Our target is a DUF6593 domain-containing protein from Rhizoctonia solani.

Target sequence: MTTYTLSKTSPKNTTLSDPVGTVAYEISSTCHLGGSETTIKKGNQTLATIHWKVFQRSTITWNGRTTTVNEIFPRSHALSTSRVYTTPGGEQFKWKDSKRLYCVSVNTGLNLATYDRTYFYLIRSKKSTLDISSSGAYLVDDLVVTWAIAEGKARERRRSRRHGGGGGGGGDGG

Starting binder: MDEFEEELRIVLFNDGWPPSDFEYAKAFARKHNPDGSLTAQDIMDEYDEYVDVFGEPSLEALLQ

Modelled complex:
């Protein structure tokens, strides 16, 4: 298991540091009226850019292609909060949103990743972590990108429930 | 309105917060970002988590 420590709990502006303290991934965002753009970097390499949109379907530029988030990372079912990603090699994994956000292999059922969110990190010394299991170790880049999408969507759902919103945020549902 | 406050209003709109929460977000930022090291998105994300756990605070509580 490799535990990545987040500098901030949000998937929009954070770093993921490995167990020796080296920053492995950087996530940053710029905002504008009607949306924001979240860039995920590994070193100097841009892995993906998520285009969060308030009034249209959100998109992602990843592996040289731009698609809608719902196309590349669809919900398991129309009413599900879980989402399934299929790697270019055809392997499938699912992010589940319950008391914790976690990822399992569709084929084996093995845990691949668990996000341990620390509430109130501004006033506590404990930081949030993304724990990558040994079964997920060869998929870390894909798990980080899909985690950022899944957590972003989970936050939209929570805000929507609190404010009585009728379709979820981001223009494409939660 | 300074640059941080303008960004805070944009994030508040994009994330679907009622406009009336702007004063609460500003008060939260003064309390929890006194050195200005956090972005407006960071502050709104932390406020979101605060409200999720404790409910919406009174403005008086945020100004203490």
């Amino acid at each position: 298991m490799t535990t990545y420590t987040l500098s901030k709990t949000s998937p929009k502006n954070t770093t993921l540091s490995d167990p020796v303290g080296t920053v492995a991934y950087e996530i940053s965002s710029t905002c504008h009226l009607g949306g924001s753009e979240t860039t995920i970097k590994k070193g100097n390499q841009t892995l993906a850019t998520i285009h969060w949109k308030v009034f249209q379907r959100s998109t992602i530029t990843w592996n040289g292609r731009t698609t809608t988030v719902n196309e590349i990372f669809p919900r398991s079912h129309a009413l599900s909060t879980s989402r399934v990603y299929t790697t270019p090699g055809g392997e499938q994994f699912k992010w589940k949103d319950s008391k914790r956000l976690y990822c399992v292999s569709v084929n084996t059922g093995l845990n691949l990743a668990t996000y341990d969110r620390t509430y109130f990190y501004l006033i506590r010394s404990k930081k949030s972590t993304l724990d990558i299991s040994s079964s997920g170790a060869y998929l870390v880049d894909d798990l980080v990108v899909t985690w950022a999408i899944a957590e972003g969507k989970a936050r939209e759902r929570r805000r929507s429930r609190r404010h009585g919103g009728g379709g979820g945020g981001g223009g494409d549902g939660g | 309105m300074d640059e941080f406050e303008e960004e805070l209003r944009i994030v508040l709109f994009n994330d679907g917060w009622p406009p009336s929460d702007f004063e609460y977000a500003k008060a939260f930022a003064r309390k929890h970002n006194p050195d200005g090291s956090l972005t407006a998105q960071d502050i709104m994300d932390e406020y979101d988590e605060y409200v999720d756990v404790f409910g919406e605070p009174s403005l008086e509580a945020l100004l203490q």

All structures and outcomes here are model predictions, and experiments might show something different.

## Mutant 1: Q41E

We begin with Q41E, in the binder's third helix. Predicted verdict: a loss. Glutamine rests against the target's K12, and glutamate adds a salt bridge there and a hydrogen bond to neighboring N13. But hydrogen bonds to the target's S10 and R159 disappear, perhaps outweighing that local gain.

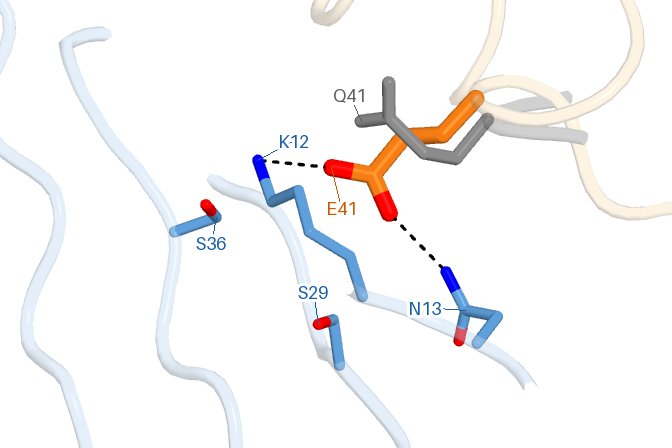
Q41E near the target's K12 and N13, with the old side chain gray, the new one orange and target residues blue. The close-ups each come from a single predicted structure, whose polar contacts are dashed; the text follows the consensus of the predictions, so the two can differ.

## Mutant 2: E49D+V53A

The E49D+V53A mutant is predicted to bind less avidly than the parent, still our starting design. Both substitutions shorten side chains in helix 3. Aspartate keeps the salt bridge to the target's R155 and picks up Y119, while alanine keeps the target's Y119 but loses F120. We cannot yet separate their effects.

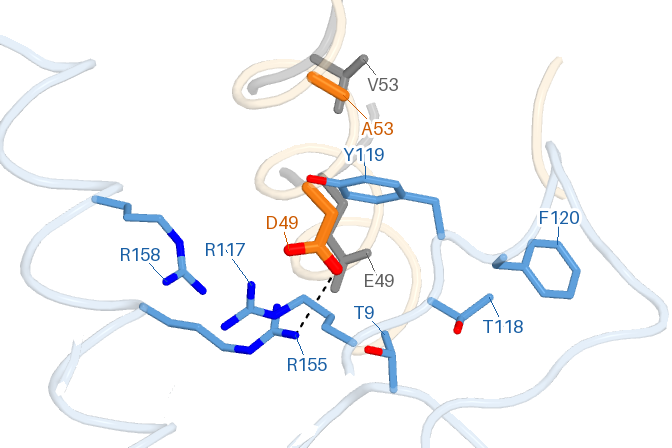
E49D+V53A with the target's Y119, F120 and R155.

## Mutant 3: V11S

With V11S, predicted affinity falls. This helix 1 valine lies against the target's C31, a small nonpolar contact that serine would probably fill poorly. The mutant cannot be placed reliably on the target, so its own contacts are unknown.

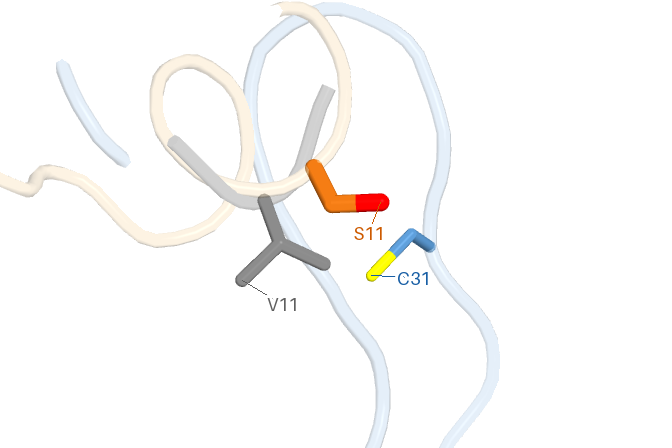
V11S beside the target's C31.

## Mutant 4: E46D

Next is E46D. Computed verdict: a loss. From helix 3, glutamate reaches the target's Y121 and L122. Aspartate has the same charge but one methylene less, and the resulting complex is too uncertain to tell us whether reach is the problem.

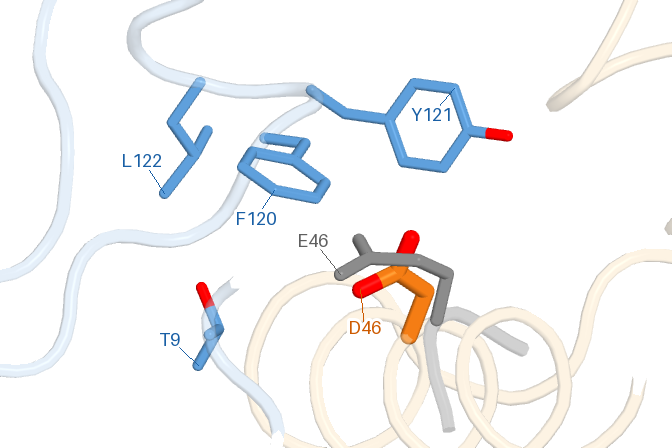
E46D near the target's Y121 and L122.

## Mutant 5: V53A

V53A alone is expected to bind less tightly than the parent. Valine touches the target's Y119 and F120, and alanine offers those rings less nonpolar surface. That explanation is tentative, since no dependable binding mode emerges, but V53A could account for the loss in mutant 2.

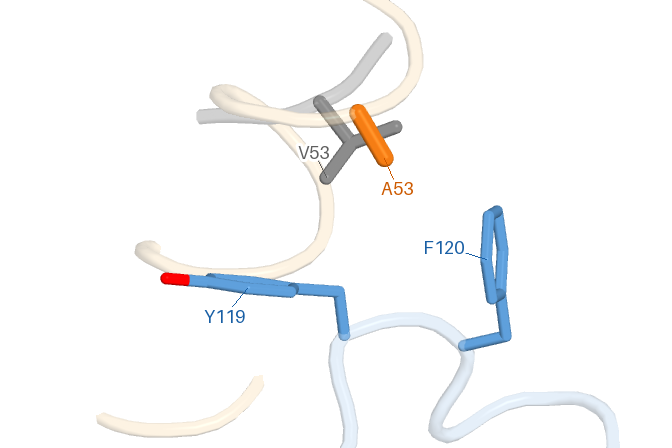
V53A next to the target's Y119 and F120.

## Mutant 6: Y24K+E46D

As a result of Y24K+E46D, predicted affinity rises, and this becomes the parent. Position 24, in helix 2, makes no lasting contact with the target as either residue. D46 only grazes the target's Y121, and the binder's L38 and Y50 lose the target's L122 and F120, respectively. These contacts don't explain the gain, though E46D's loss on its own points toward Y24K.

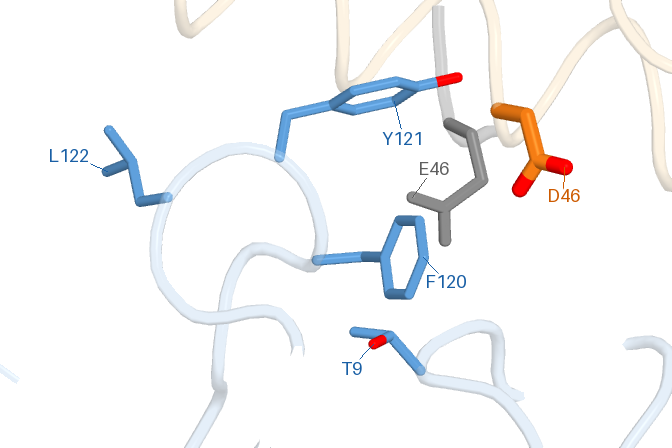
E46D with the target's F120, Y121 and L122.

## Mutant 7: F13I+E49W

Now take F13I+E49W. Predicted verdict: a loss. In helix 1, isoleucine keeps the target's L33 but loses F55. In this parent, E49 lies along the target's Y119, F120 and Y121 and hydrogen-bonds to the F120 backbone. Tryptophan gives up that bond and leans on the target's R117, Y119 and R158. Either substitution could be responsible.

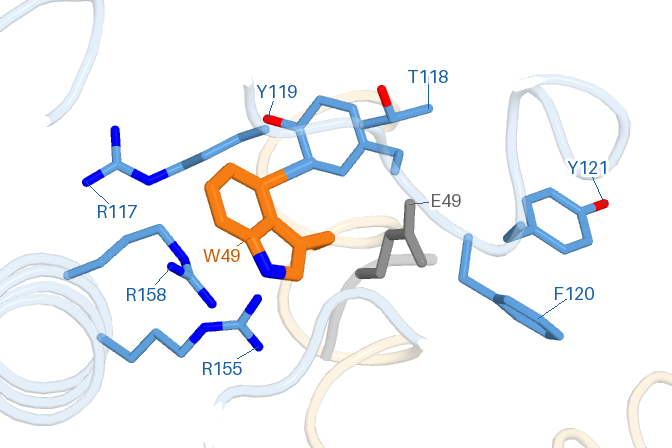
E49W among the target's R117, Y119, F120, Y121 and R158.

## Mutant 8: N14R+Y50L

N14R+Y50L is predicted to bind far less avidly than the parent. The binder's N14, in helix 1, hydrogen-bonds to the target backbone at H32, G34 and G35, while Y50, in helix 3, meets the target's Y121. Arginine may be too long for that close backbone fit, but with two substitutions and no trustworthy complex, we cannot assign blame.

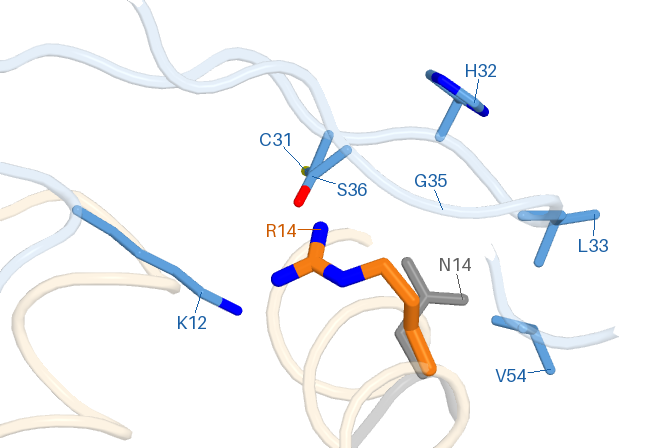
N14R near the target's H32, G35 and V54.

## Mutant 9: D46E

With D46E, predicted affinity is neither gained nor lost, so the parent keeps D46. Glutamate recovers its contacts with the target's Y121 and L122, to no clear benefit. Notice that this mutant is the starting design with only Y24K. That suggests K24 drives the earlier gain, by some indirect route.

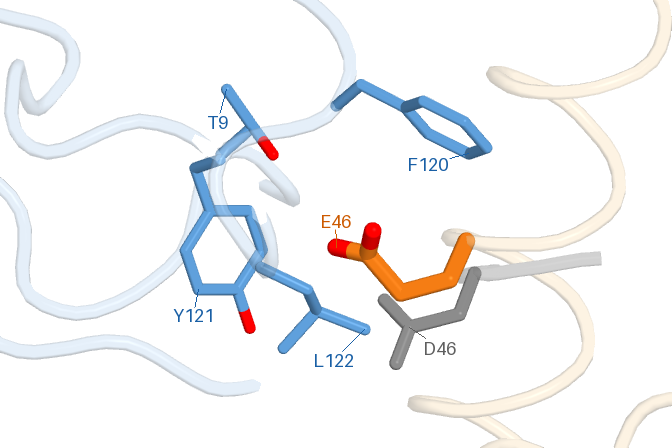
D46E beside the target's Y121 and L122.

## Mutant 10: E49D

We turn to E49D alone. Computed verdict: a gain, and a new parent. Glutamate's contacts with the target's F120 and Y121 go, Y119 stays, and aspartate forms salt bridges with the target's R117 and R155. The binder's D42 also gains a hydrogen bond to the target's N13. The shorter side chain seems to place its charge better between the arginines.

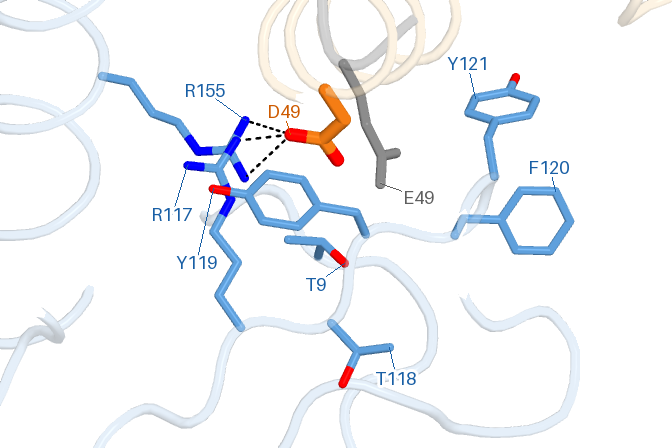
E49D with the target's R117, Y119 and R155.

## Mutant 11: D45L+Y50L

D45L+Y50L, both in helix 3, is expected to bind much more weakly than the parent. L45 touches the target's S10 and R155 but cannot make aspartate's hydrogen bond to S10. L50 loses tyrosine's contact with the target's Y121. Contacts with the target's K12 and N13 also go, so the damage may be shared and extend along the helix.

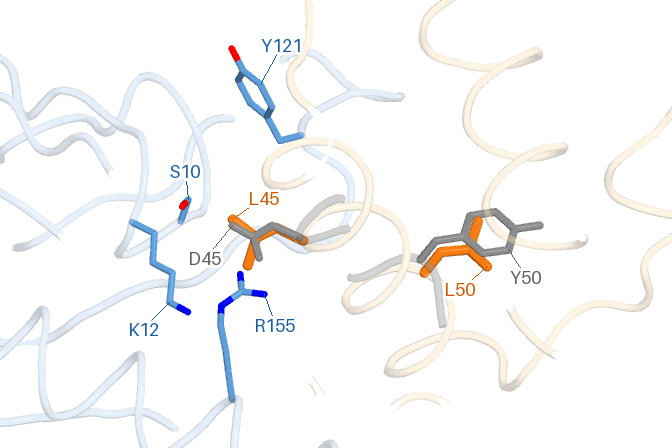
D45L+Y50L near the target's S10, Y121 and R155.

## Mutant 12: Y47F

Y47F leaves predicted affinity about where it is, and we keep tyrosine. Although it sits in helix 3, neither residue consistently touches the target, which is presumably why removing the hydroxyl matters so little.

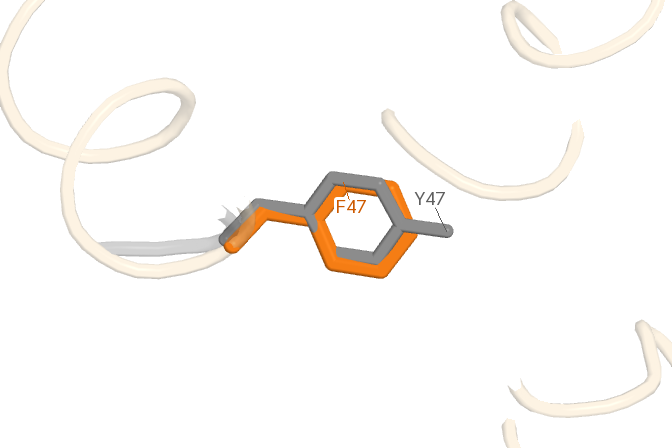
Y47F, with no target residue close enough to be drawn.

## Mutant 13: T39L+D49W

Consider T39L+D49W. Predicted verdict: a large loss. In the loop before helix 3, threonine just brushes the target's N13, while leucine lies against both K12 and N13. Tryptophan at 49 meets the target's Y119 and F120 but forfeits the salt bridges to R117 and R155. Losing that charge is a plausible cause, though neither substitution is tested alone.

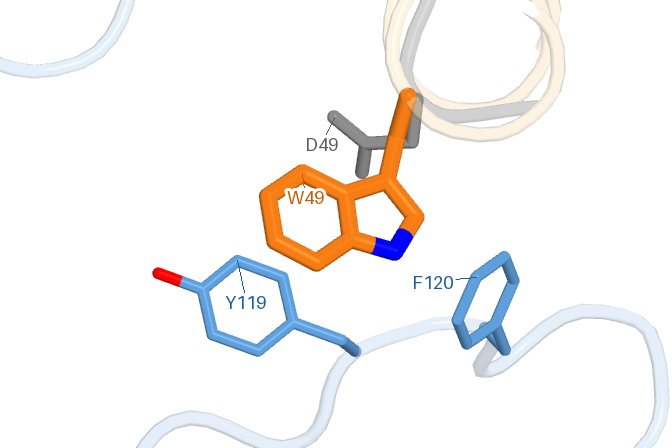
D49W by the target's Y119 and F120, with the old binder laid onto the new pose.

## Mutant 14: F13L

The F13L mutant is modelled as binding far less avidly than the parent. Phenylalanine spans the target's L33 and F55, whereas leucine hardly reaches L33 and loses F55. Farther away, the binder's salt bridges to the target's R117 vanish. Isoleucine also lost F55, so this patch appears to need the broad aromatic ring as well as nonpolar character.

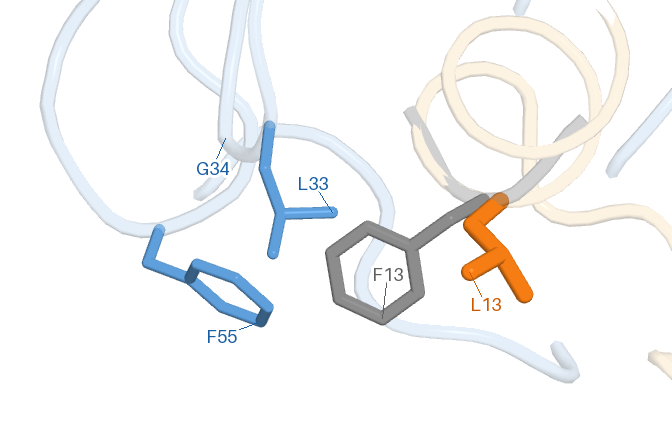
F13L facing the target's L33 and F55.

## Mutant 15: D52I

With D52I, computed affinity is essentially unchanged, and the parent stays. This helix 3 aspartate forms salt bridges with the target's R117, R158 and R162 and touches Y119. Isoleucine simply rests against Y119 and R158. Exposed salt bridges compete with water and often add little, so nonpolar contact may compensate here.

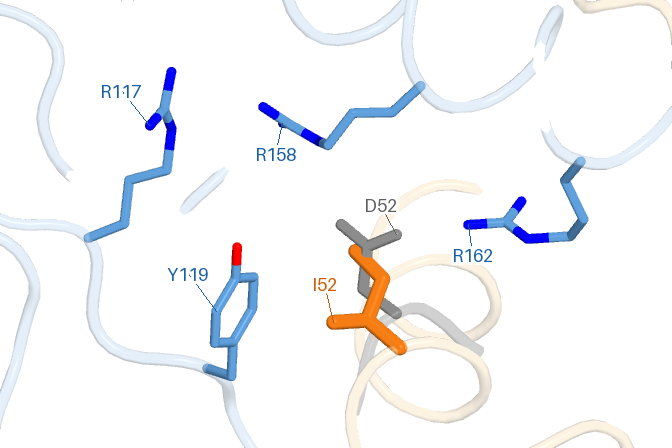
D52I among the target's R117, Y119, R158 and R162.

## Mutant 16: N14D

Here is N14D. Computed verdict: a large loss. Aspartate keeps the hydrogen bonds to the target backbone at G34 and G35, and the contact with V54, but loses the bond to H32. The two side chains have nearly the same shape, so chemistry is the likely reason: asparagine's amide can donate a hydrogen bond, while a carboxylate cannot and is costly to bury.

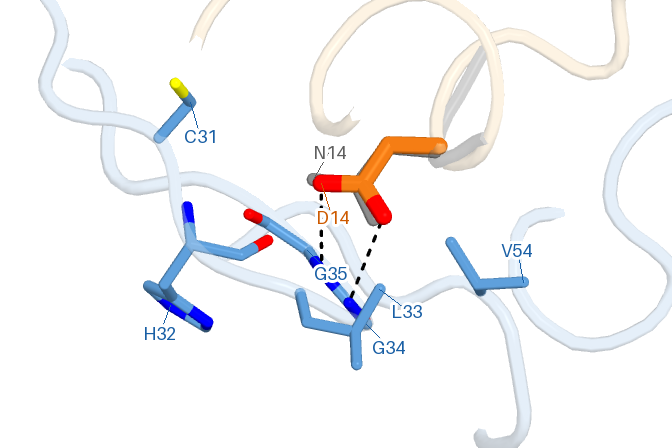
N14D beside the target's H32, G34, G35 and V54.

## Mutant 17: G16I

G16I is expected to bind much less tightly than the parent. Glycine, in the loop after helix 1, lightly touches the target's H163 and G168, and isoleucine has no persistent contact. So small a change hardly explains the result. Perhaps the turn needs a backbone shape that glycine allows and a branched residue resists.

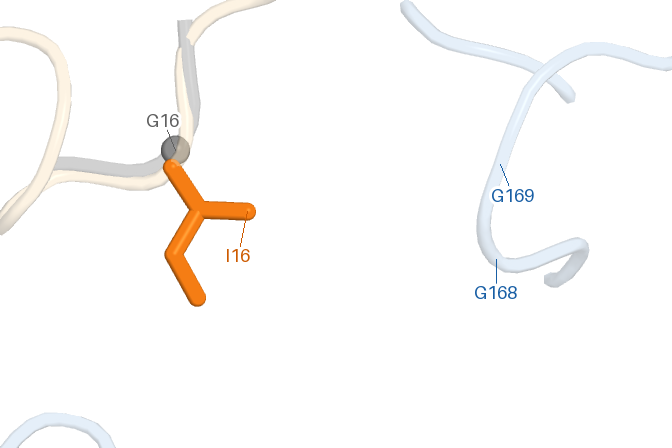
G16I near the target's G168 and G169.

## Mutant 18: D45L+D48G

As a result of D45L+D48G, predicted affinity drops. Leucine again gives up the hydrogen bond to the target's S10. Glycine at 48 loses aspartate's salt bridges to the target's R159 and R162, leaving a backbone hydrogen bond to R162, and may also loosen helix 3. The binder's W17 and P18 lose the target's R159 and H163, respectively. Either substitution may contribute.

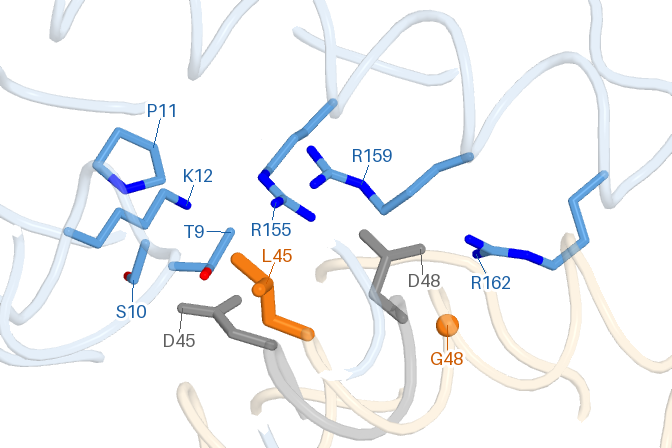
D45L+D48G with the target's S10, R155, R159 and R162.

## Mutant 19: D48Q

We come to D48Q. Predicted verdict: a gain, and we carry it forward. Glutamine gives up aspartate's salt bridges, but lies along the target's R155 and R159, hydrogen-bonding to the backbone of the first and to the second. The binder's D45 and V51 gain backbone hydrogen bonds with the target's R155 and R162, respectively, although salt bridges to R117 disappear. A longer, neutral amide seems to seat helix 3 better against this target helix.

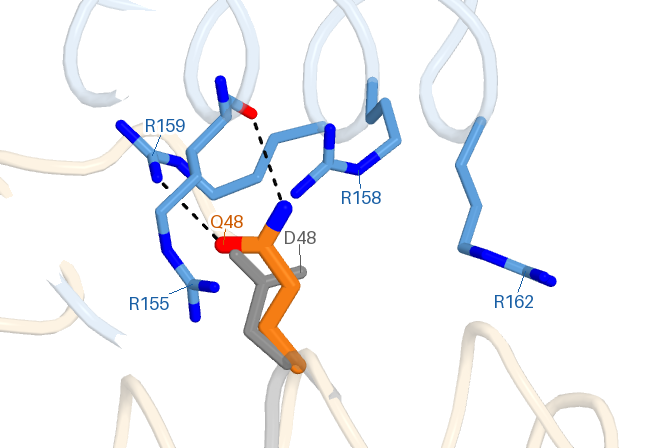
D48Q alongside the target's R155, R158, R159 and R162.

## What this target wants

The best design carries Y24K+E46D+D48Q+E49D. Its modelled interface is confident, and it is predicted to bind far better than the starting design.

Final binder: MDEFEEELRIVLFNDGWPPSDFEKAKAFARKHNPDGSLTAQDIMDDYQDYVDVFGEPSLEALLQ

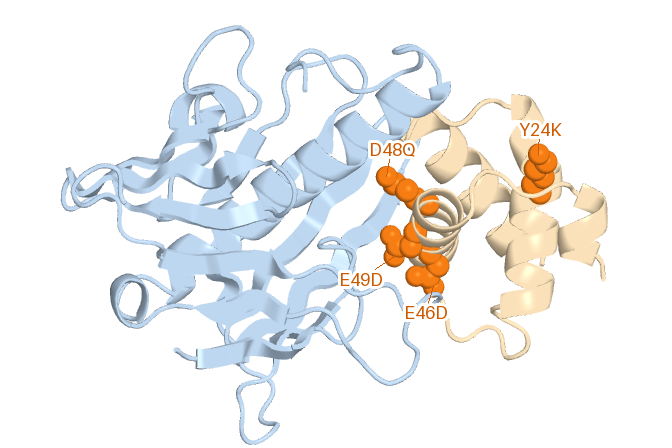
The final complex, with the target pale blue, the binder pale orange and side chains that differ from the start as orange spheres.

In the binder's first helix, the predictions favor nonpolar V11 against the target's C31, aromatic F13 across L33 and F55, and the N14 amide against the backbone at H32, G34 and G35. They favor glycine at 16 in the following loop, and lysine at 24, away from the interface.

In helix 3, they favor a neutral amide at 48 along the target's R155 and R159, a short acid at 49 near R155, and valine at 53 against Y119. The binder's D45 and Y50, facing the target's S10 and Y121, look worth keeping, though both are changed only in double mutants. Positions 47 and 52 tolerate the substitutions tried, as does 46 once K24 is present.

The clearest things to avoid are an aliphatic residue at 13, an acid at 14 and bulk at 16, with tryptophan at 49 also suspect. And although this target surface is rich in arginine and lysine, extra negative charge is no general recipe: Q41E adds an acid and lowers predicted affinity, while D48Q removes one and raises it.